Nanobody mutations against a DinB family protein from Bacteroidota

Target, the DinB family protein: MKQLTTPIASLLSQILQLLEQLTDKEYSNKIALLSDATIGQHIRHIIEFYLELNTGYASGIINYDKRKRDHSIEVDRTCAINKLQQLIAELEKENISLILETDYSTIDSTAELIKTDYMRELAYNLEHTVHHMALIRVGIYMFNRLELPKDFGVAISTIKYRSTCAQ

Starting nanobody: EVQLVESGGGLVQAGESLRLSCAASGSIRKVIAMGWYRQPPGKQREGVAAITSEGNIDYAESVKGRFAISKANAKNTVYLQMNSLRPEDTAVYYCKVLGRIPGYWGQGTQVTVSS

Folding the sequences together gives this model.
Amino acid sequence: MKQLTTPIASLLSQILQLLEQLTDKEYSNKIALLSDATIGQHIRHIIEFYLELNTGYASGIINYDKRKRDHSIEVDRTCAINKLQQLIAELEKENISLILETDYSTIDSTAELIKTDYMRELAYNLEHTVHHMALIRVGIYMFNRLELPKDFGVAISTIKYRSTCAQ
Amino acid sequence: EVQLVESGGGLVQAGESLRLSCAASGSIRKVIAMGWYRQPPGKQREGVAAITSEGNIDYAESVKGRFAISKANAKNTVYLQMNSLRPEDTAVYYCKVLGRIPGYWGQGTQVTVSS
């Protein structure tokens, strides 16, 4: 469990550091490099996926496409900070079996049901978090005043893997 | 290991043009975006322009309308066309691969604009 929860907590804490350094205007401003997406939209996407996992932990079923949308997360830095702190505190859970429901096709509206578990979904959300943080790094390329780690958005296991592959 | 080589700098008169290029080579699996920065004498490095693999572009306000960033297909090369150059554009110009870790910088190319 800690092999996944430790790097996830580290990434979410890096996001907290970013949010503490941004203004509300910077959080919600459209960024041309990101096809007019905002930092807040990327942060909301990360948070809502973890929130859907937590809801699905209780119910037994996860559907990220049907996750609850809360647009206040993308415009209110305090809301996002509070959600992130809650998510970090709730990361460590017993590994249980879950069902992932996906919308297979809009043509026939058939849903796929895939057997999974909490640890597998944490691993997916780790990569999902890394993906959005890489896009955020592109979006903030002109933000010279930010004091963020040089490896912002990289999980420890990802760093080790990339070092091995470079050899 | 990613290597970045900038070229095209030089000494020019105000109002003239230069074209910078930056070639990325090495262990490049996927380049999400590339950007140009500059460091004027005695000042901090600042962002100038960036382009993504999807073709999205951004410019600093001080160069908008005068500079144009572009990329060469399939070669991980970006260009910075610098028109209507001004003395305040004098700087060492650097390219960078954005969004990747570790961050990779080039060695820089000097641009000097005399009045």
């Amino acid at each position: 469990m800690k092999q996944l929860t430790t790097p996830i907590a580290s990434l979410l804490s890096q996001i907290l550091q970013l949010l503490e350094q941004l203004t509300d205007k910077e959080y919600s401003n459209k960024i041309a490099l990101l096809s007019d997406a905002t930092i807040g939209q990327h942060i909301r996407h990360i948070i809502e996926f973890y929130l859907e996992l937590n809801t699905g932990y209780a119910s037994g079923i996860i559907n990220y496409d049907k996750r609850k949308r809360d647009h206040s997360i993308e415009v209110d830095r305090t809301c996002a900070i509070n959600k992130l702190q809650q998510l970090i505190a709730e990361l460590e859970k017993e590994n249980i079996s879950l069902i992932l429901e996906t919308d297979y096709s809009t043509i026939d509206s058939t849903a796929e049901l895939i057997k999974t578990d909490y640890m597998r979904e944490l691993a997916y959300n780790l990569e999902h978090t890394v993906h959005h943080m890489a896009l955020i790094r592109v979006g903030i390329y002109m933000f010279n005043r930010l004091e963020l780690p040089k490896d912002f958005g990289v999980a420890i296991s990802t760093i080790k893997y990339r070092s091995t592959c470079a050899q | 290991e990613v290597q970045l080589v900038e070229s095209g700098g030089g000494l020019v008169q105000a109002g003239e043009s230069l074209r910078l290029s930056c070639a990325a080579s090495g262990s490049i699996r996927k380049v999400i975006a590339m950007g140009w920065y500059r460091q004027p004498p005695g000042k901090q490095r600042e962002g100038v322009a960036a382009i993504t693999s999807e073709g999205n572009i951004d410019y600093a306000e001080s160069v908008k309308g005068r500079f144009a960033i572009s990329k060469a297909n399939a070669k991980n090369t970006v260009y910075l066309q610098m028109n209507s150059l001004r003395p305040e554009d004098t700087a060492v110009y650097y390219c960078k691969v954005l969004g990747r870790i570790p961050g990779y910088w080039g060695q820089g190319t000097q641009v000097t604009v005399s009045s």

Numbering is sequential along each chain. The nanobody sits against a target helix bearing R137, V138 and Y141, with CDR2 on the target's L33 and S35 loop and CDR3 reaching the target's D151 and V154. All structures and binding effects here are computed estimates, and only experiments could confirm them. Mutations are always in the binder, and each trial builds on the current lead, initially the starting nanobody.

Trial 1 combines I32R, D58S and I101L. In CDR1, I32 rests on target V138; in CDR2, D58 touches target L33 and hydrogen-bonds to Y141; in CDR3, I101 lies against target R137, D151 and V154. Versus the current lead, the variant is predicted to bind far worse, and no reliable pose emerges. Putting a charge against a valine may be costly, but the mutations cannot be judged separately.

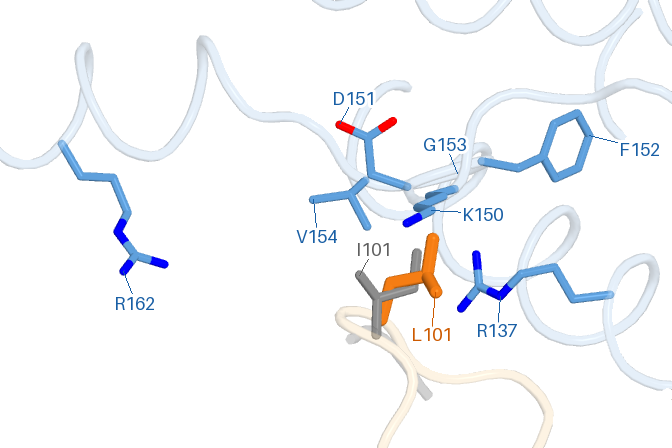
I101L near target R137, D151 and V154, with the old side chain gray, the new one orange and target residues blue. In every panel, a dashed line is a polar contact in that particular model; the discussion ignores those that don't recur across predictions.

Trial 2 makes A33L, D58F and Y59F. Binder A33 contacts target V138, D58 meets target L33 and Y141, and Y59 only grazes target Y141 and M142. The set greatly weakens predicted binding, leaving the binder's placement uncertain. Larger side chains at 33 and 58 may crowd the interface.

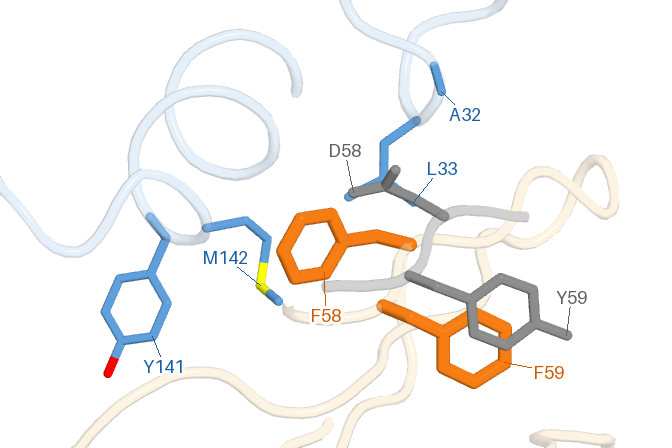
D58F and Y59F beside target A32, L33, Y141 and M142.

Trial 3 tries A50W, N56M and G99Y. In CDR2, A50 sits against target L33 and Y141, and N56 hydrogen-bonds to target S35 and the L33 backbone. The backbone of G99, in CDR3, bonds to target R137. Were the binder to take on all three, the expected result would be a large loss of binding. The model finds no convincing complex, perhaps because large rings replace very small residues.

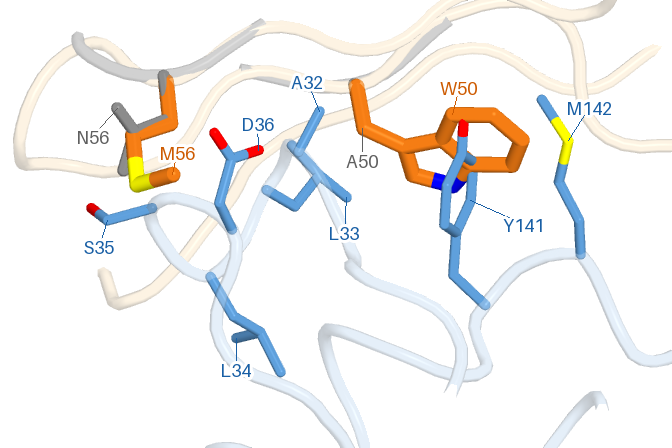
N56M and A50W near target L33, S35 and Y141, with the variant laid onto the earlier design's pose.

Trial 4 makes G99S alone, at that backbone contact with target R137. The computed outcome is a more stable complex, and this becomes the current lead. S99 keeps the bond, while the backbones of binder G35 and G47 gain hydrogen bonds to target Y141 and N144. Binder D58 leaves target Y141 and picks up A32, and binder A60 loses target M142. Serine is less flexible than glycine and may steady CDR3, helping the whole face settle.

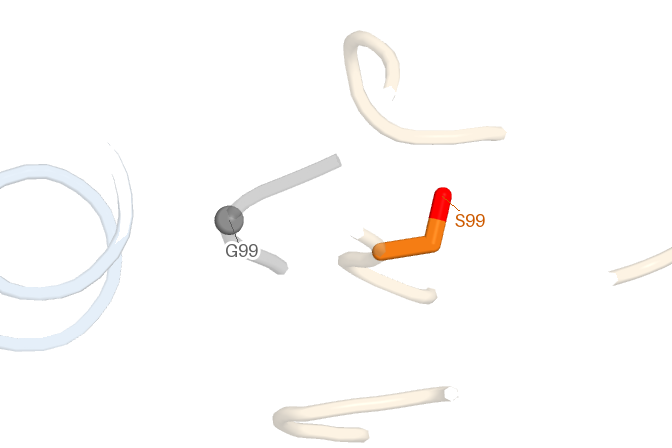
G99S, with the old binder laid onto the new pose.

Trial 5 tests I32F, where the isoleucine now touches target A134 and V138. With it in place, the target is predicted to be engaged far worse than by the current lead. F32 lies on target L135 and V138, and although binder I101 gains contacts with target D151 and V154, binder G35 and K96 lose their backbone bonds to target Y141. The ring probably takes too much room and disturbs the grip on that tyrosine.

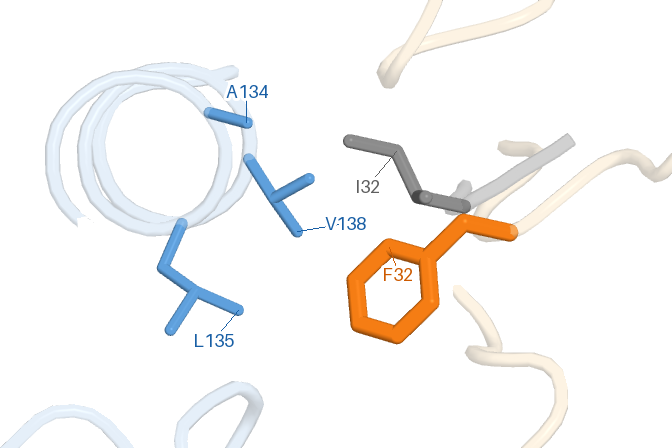
I32F against target A134, L135 and V138.

Trial 6 combines I32L, again at target A134 and V138, with R100L and P102D in CDR3. R100 forms a salt bridge with target E127, and P102 rests on target D151 and V154. Versus the current lead, the variant binds better in the model, and all three mutations carry forward. L32 stays on target V138. L100 gives up the salt bridge but keeps a backbone bond to target R137, and D102 adds another. Binder A33 gains target Y141, and A50 gains target M142. An acid plausibly suits this basic patch of the target, though no mutation is isolated.

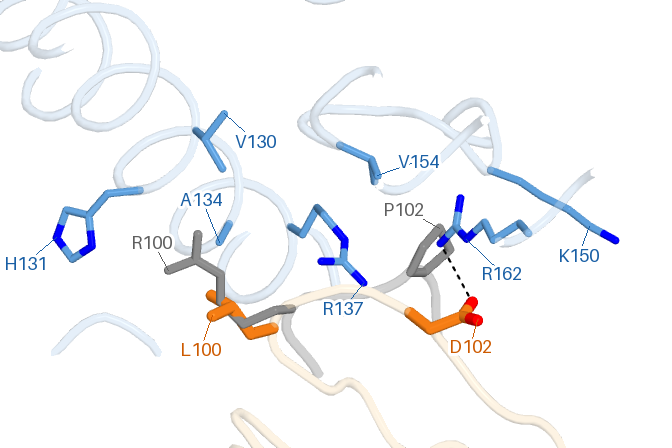
P102D and R100L near target H131, R137, K150 and R162.

Trial 7 makes D58E, where the aspartate touches target A32, L33 and M142. It leaves predicted binding essentially unchanged and is not kept. E58 still meets target L33 and M142, so the site appears to accept either length of acid.

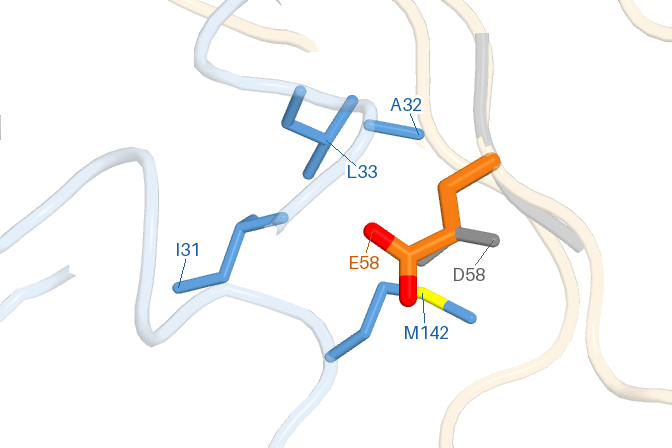
D58E beside target I31, A32, L33 and M142.

Trial 8 groups A50W, D58I and Y59V. A50 is tucked against target L33, Y141 and M142, D58 lies on target A32, L33 and M142, and Y59 brushes that same methionine. Adopting them would bring a large predicted loss of binding, with no dependable pose. Tryptophan at 50, shared with trial 3, is a suspect, though it has not been tested alone.

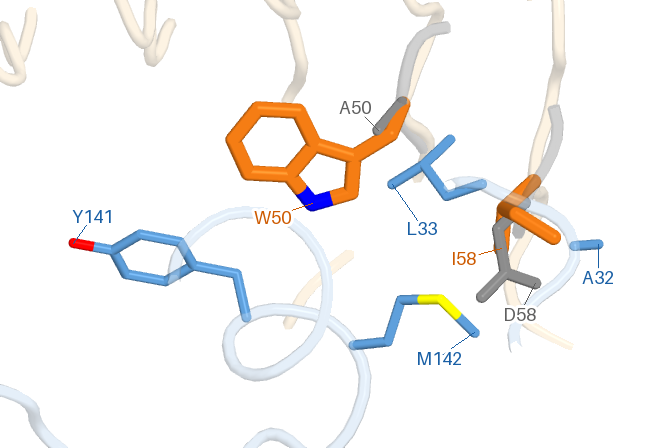
D58I and A50W beside target A32, L33, Y141 and M142.

Trial 9 changes only that enclosed alanine, with A50R. The modelled outcome is a strongly destabilized complex that cannot be placed with confidence. Target L33, Y141 and M142 probably leave little room for a long side chain, and offer no partner for its charge. Limited space would also fit both tryptophan results.

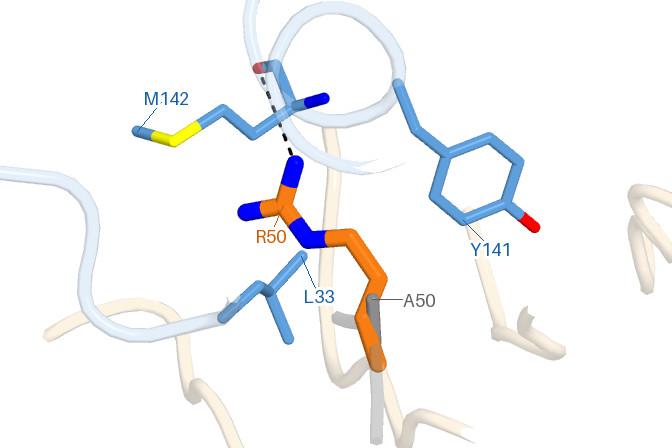
A50R among target L33, Y141 and M142.

Trial 10 brings together N56A, D58E and G103D. N56 bonds to target L33 and S35, D58 touches target A32, L33 and M142, and G103 in CDR3 barely reaches target R137. With these in place, the target is predicted to be engaged about as well as by the current lead, which stays. A56 loses the hydrogen bonds but still touches target L33, and E58 keeps the aspartate's contacts. D103 forms a salt bridge with target R137 as binder D102 loses its bond there. Gains and losses may cancel.

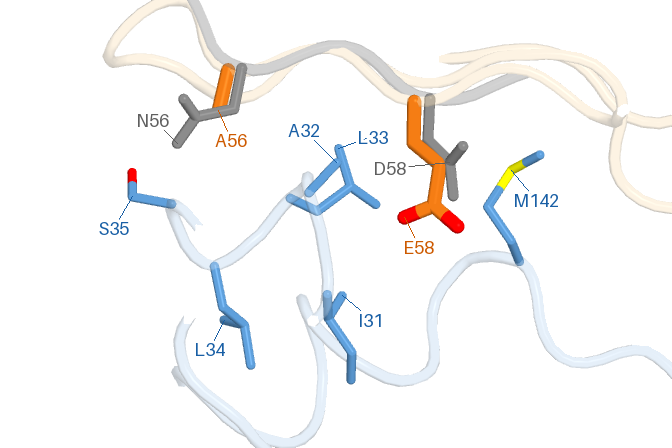
D58E and N56A near target A32, L33, S35 and M142.

Trial 11 makes A50G, N56L and K96A. Besides the A50 and N56 contacts around target L33, this involves K96 in CDR3, which lies against target Y141 and bonds to it through the backbone. Versus the current lead, predicted binding is worse. The pose shifts: G50 hardly reaches the target, L56 rests on target S35, and A96 has no lasting contact. Binder G35 and G47 also lose their bonds to target Y141 and N144. Trimming side chains around the tyrosine may remove support that new contacts elsewhere cannot replace.

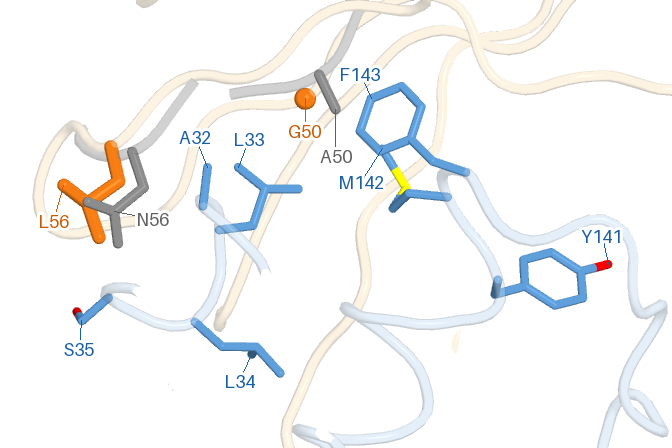
N56L and A50G near target L33, S35, Y141 and M142.

Trial 12 tries G35I, Y59L and S99Y. The backbones of G35, in CDR1, and S99 bond to target Y141 and R137 respectively, while Y59 skims target M142. The combination weakens predicted binding. Y99 keeps its bond and L59 remains peripheral, but I35 now meets target Y141 without the hydrogen bond. Binder A33 loses its contact with that tyrosine, Y37 its bond to it, and L32 its hold on target V138. A side chain at 35 may take space the tyrosine needs.

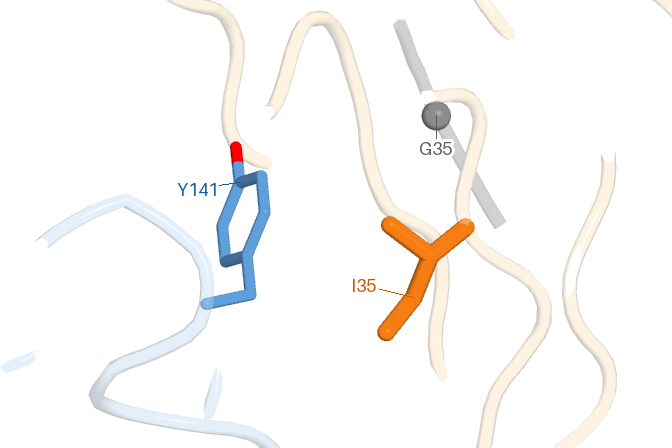
G35I against target Y141.

Trial 13 makes L32V, at the contact with target V138. Were the binder to take it on, no real change in binding would be expected, so leucine stays. Valine keeps the contact, suggesting that a modest aliphatic side chain is enough.

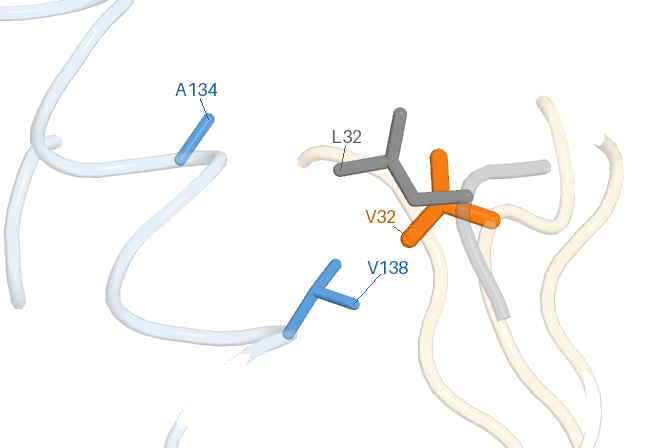
L32V beside target A134 and V138.

Trial 14 combines R29S, D58E and G103R. R29 in CDR1 has no stable target contact, D58 lies on target A32, L33 and M142, and G103 grazes target R137. The computed outcome is a more stable complex, and the variant becomes the current lead. S29 stays clear of the target and E58 keeps the same partners, while R103 forms a salt bridge with target E147 and a hydrogen bond to the L148 backbone. Since D58E alone is neutral, the arginine's reach into this loop is the likeliest explanation, though R29S may contribute.

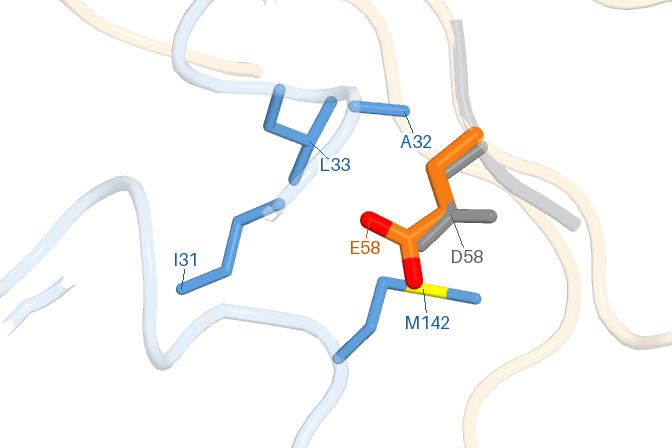
D58E beside target I31, A32, L33 and M142.

Trial 15 makes N56M, E58G and R103L, replacing the bonds to target L33 and S35, the side chain on target A32, L33 and M142, and the link to target E147. With these in place, the target is engaged worse in the model than by the current lead. M56 touches target L33 and S35 without hydrogen bonds, G58 scarcely reaches its neighbours, and L103 has no steady partner. Binder Y37 also stops resting on target Y141. Lost packing and the lost salt bridge could both matter.

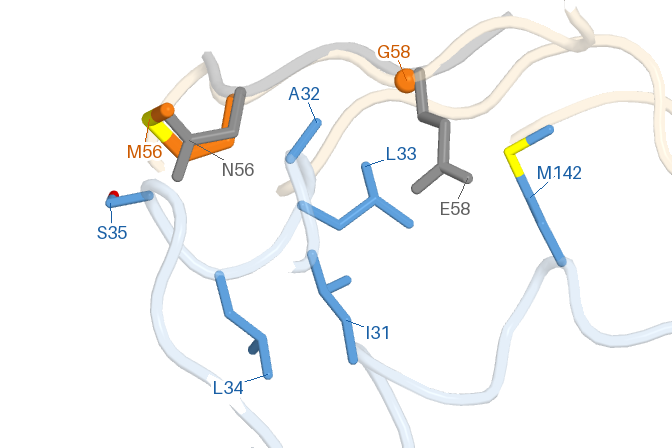
N56M and E58G near target A32, L33, S35 and M142.

Trial 16 tests I57V in CDR2, where the isoleucine only brushes target A32 and L33. Versus the current lead, it is predicted to bind about equally well and is not adopted. V57 is just as peripheral, which probably explains the tolerance.

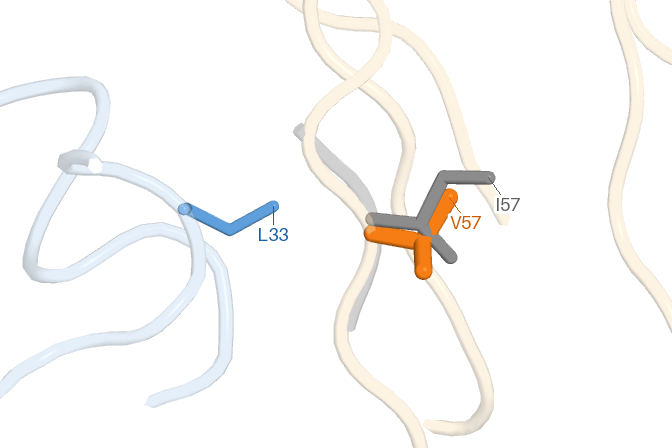
I57V near target L33.

Trial 17 makes S99D, at the backbone bond to target R137. It leaves modelled binding about the same, so serine remains. D99 keeps the bond and adds no salt bridge, suggesting that the main chain does the work here.

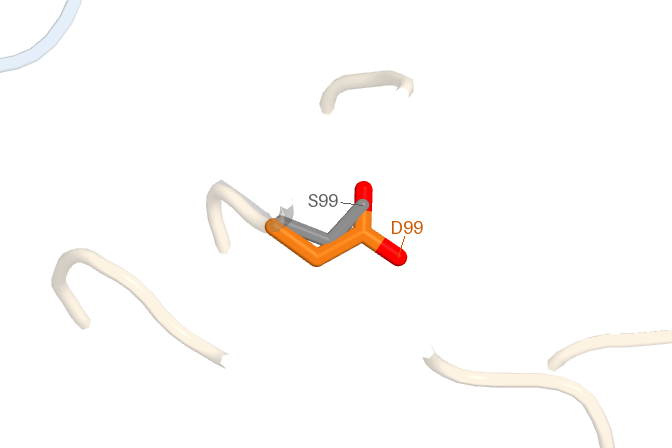
S99D on the binder.

Trial 18 tries N56V, replacing the asparagine bonded to target L33 and S35. Taking it on would bring little change in predicted binding, and the current lead stands. V56 still touches target L33 but loses both bonds, while binder E58 picks up a hydrogen bond to the target's L33 backbone. The asparagine's bonds seem dispensable, perhaps because a neighbour can compensate.

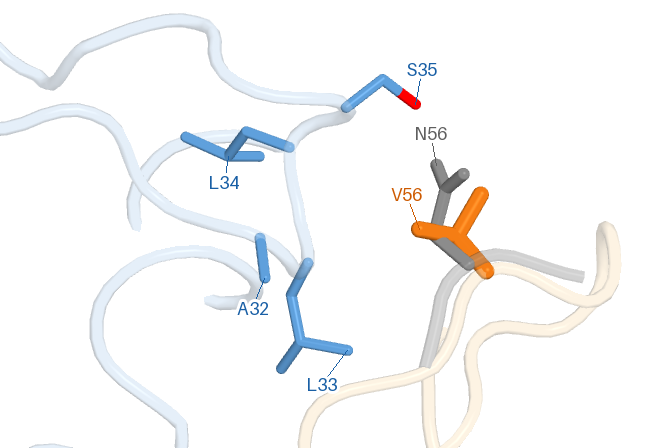
N56V beside target A32, L33, L34 and S35.

The best design is the one from trial 14, carrying R29S, I32L, D58E, G99S, R100L, P102D and G103R. It is predicted to bind far better than the starting nanobody, with a confidently modelled interface.

Final nanobody: EVQLVESGGGLVQAGESLRLSCAASGSISKVLAMGWYRQPPGKQREGVAAITSEGNIEYAESVKGRFAISKANAKNTVYLQMNSLRPEDTAVYYCKVLSLIDRYWGQGTQVTVSS

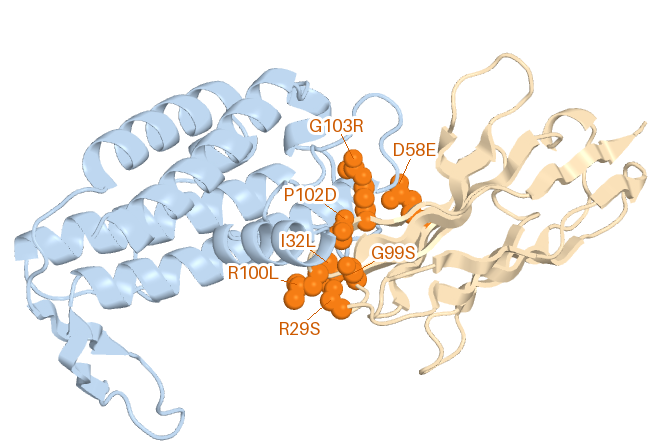
The whole final complex, with the target pale blue, the binder pale orange and side chains that differ from the start as orange spheres.

The predictions favor a close fit around target Y141, supplied by binder A33, G35, Y37, A50, K96 and L98, with the G47 backbone bonding to target N144 nearby. Keep alanine at binder position 50 and, on less direct evidence, glycine at 35 and lysine at 96. Target V138 suits isoleucine, leucine or valine at binder position 32. Beside target L33, binder position 58 accepts either acid, and 56 accepts asparagine or valine.

In CDR3, the predictions favor serine or aspartate over glycine at 99, and backbone bonds from 99, 100 and 102 to target R137. The best design also matches the target's charges, pairing binder D102 with target K150 and R162, and binder R103 with target E147, although neither mutation is tested alone. Avoid phenylalanine at binder position 32, long or bulky side chains at 50, and changes that loosen the backbone bonds to target Y141.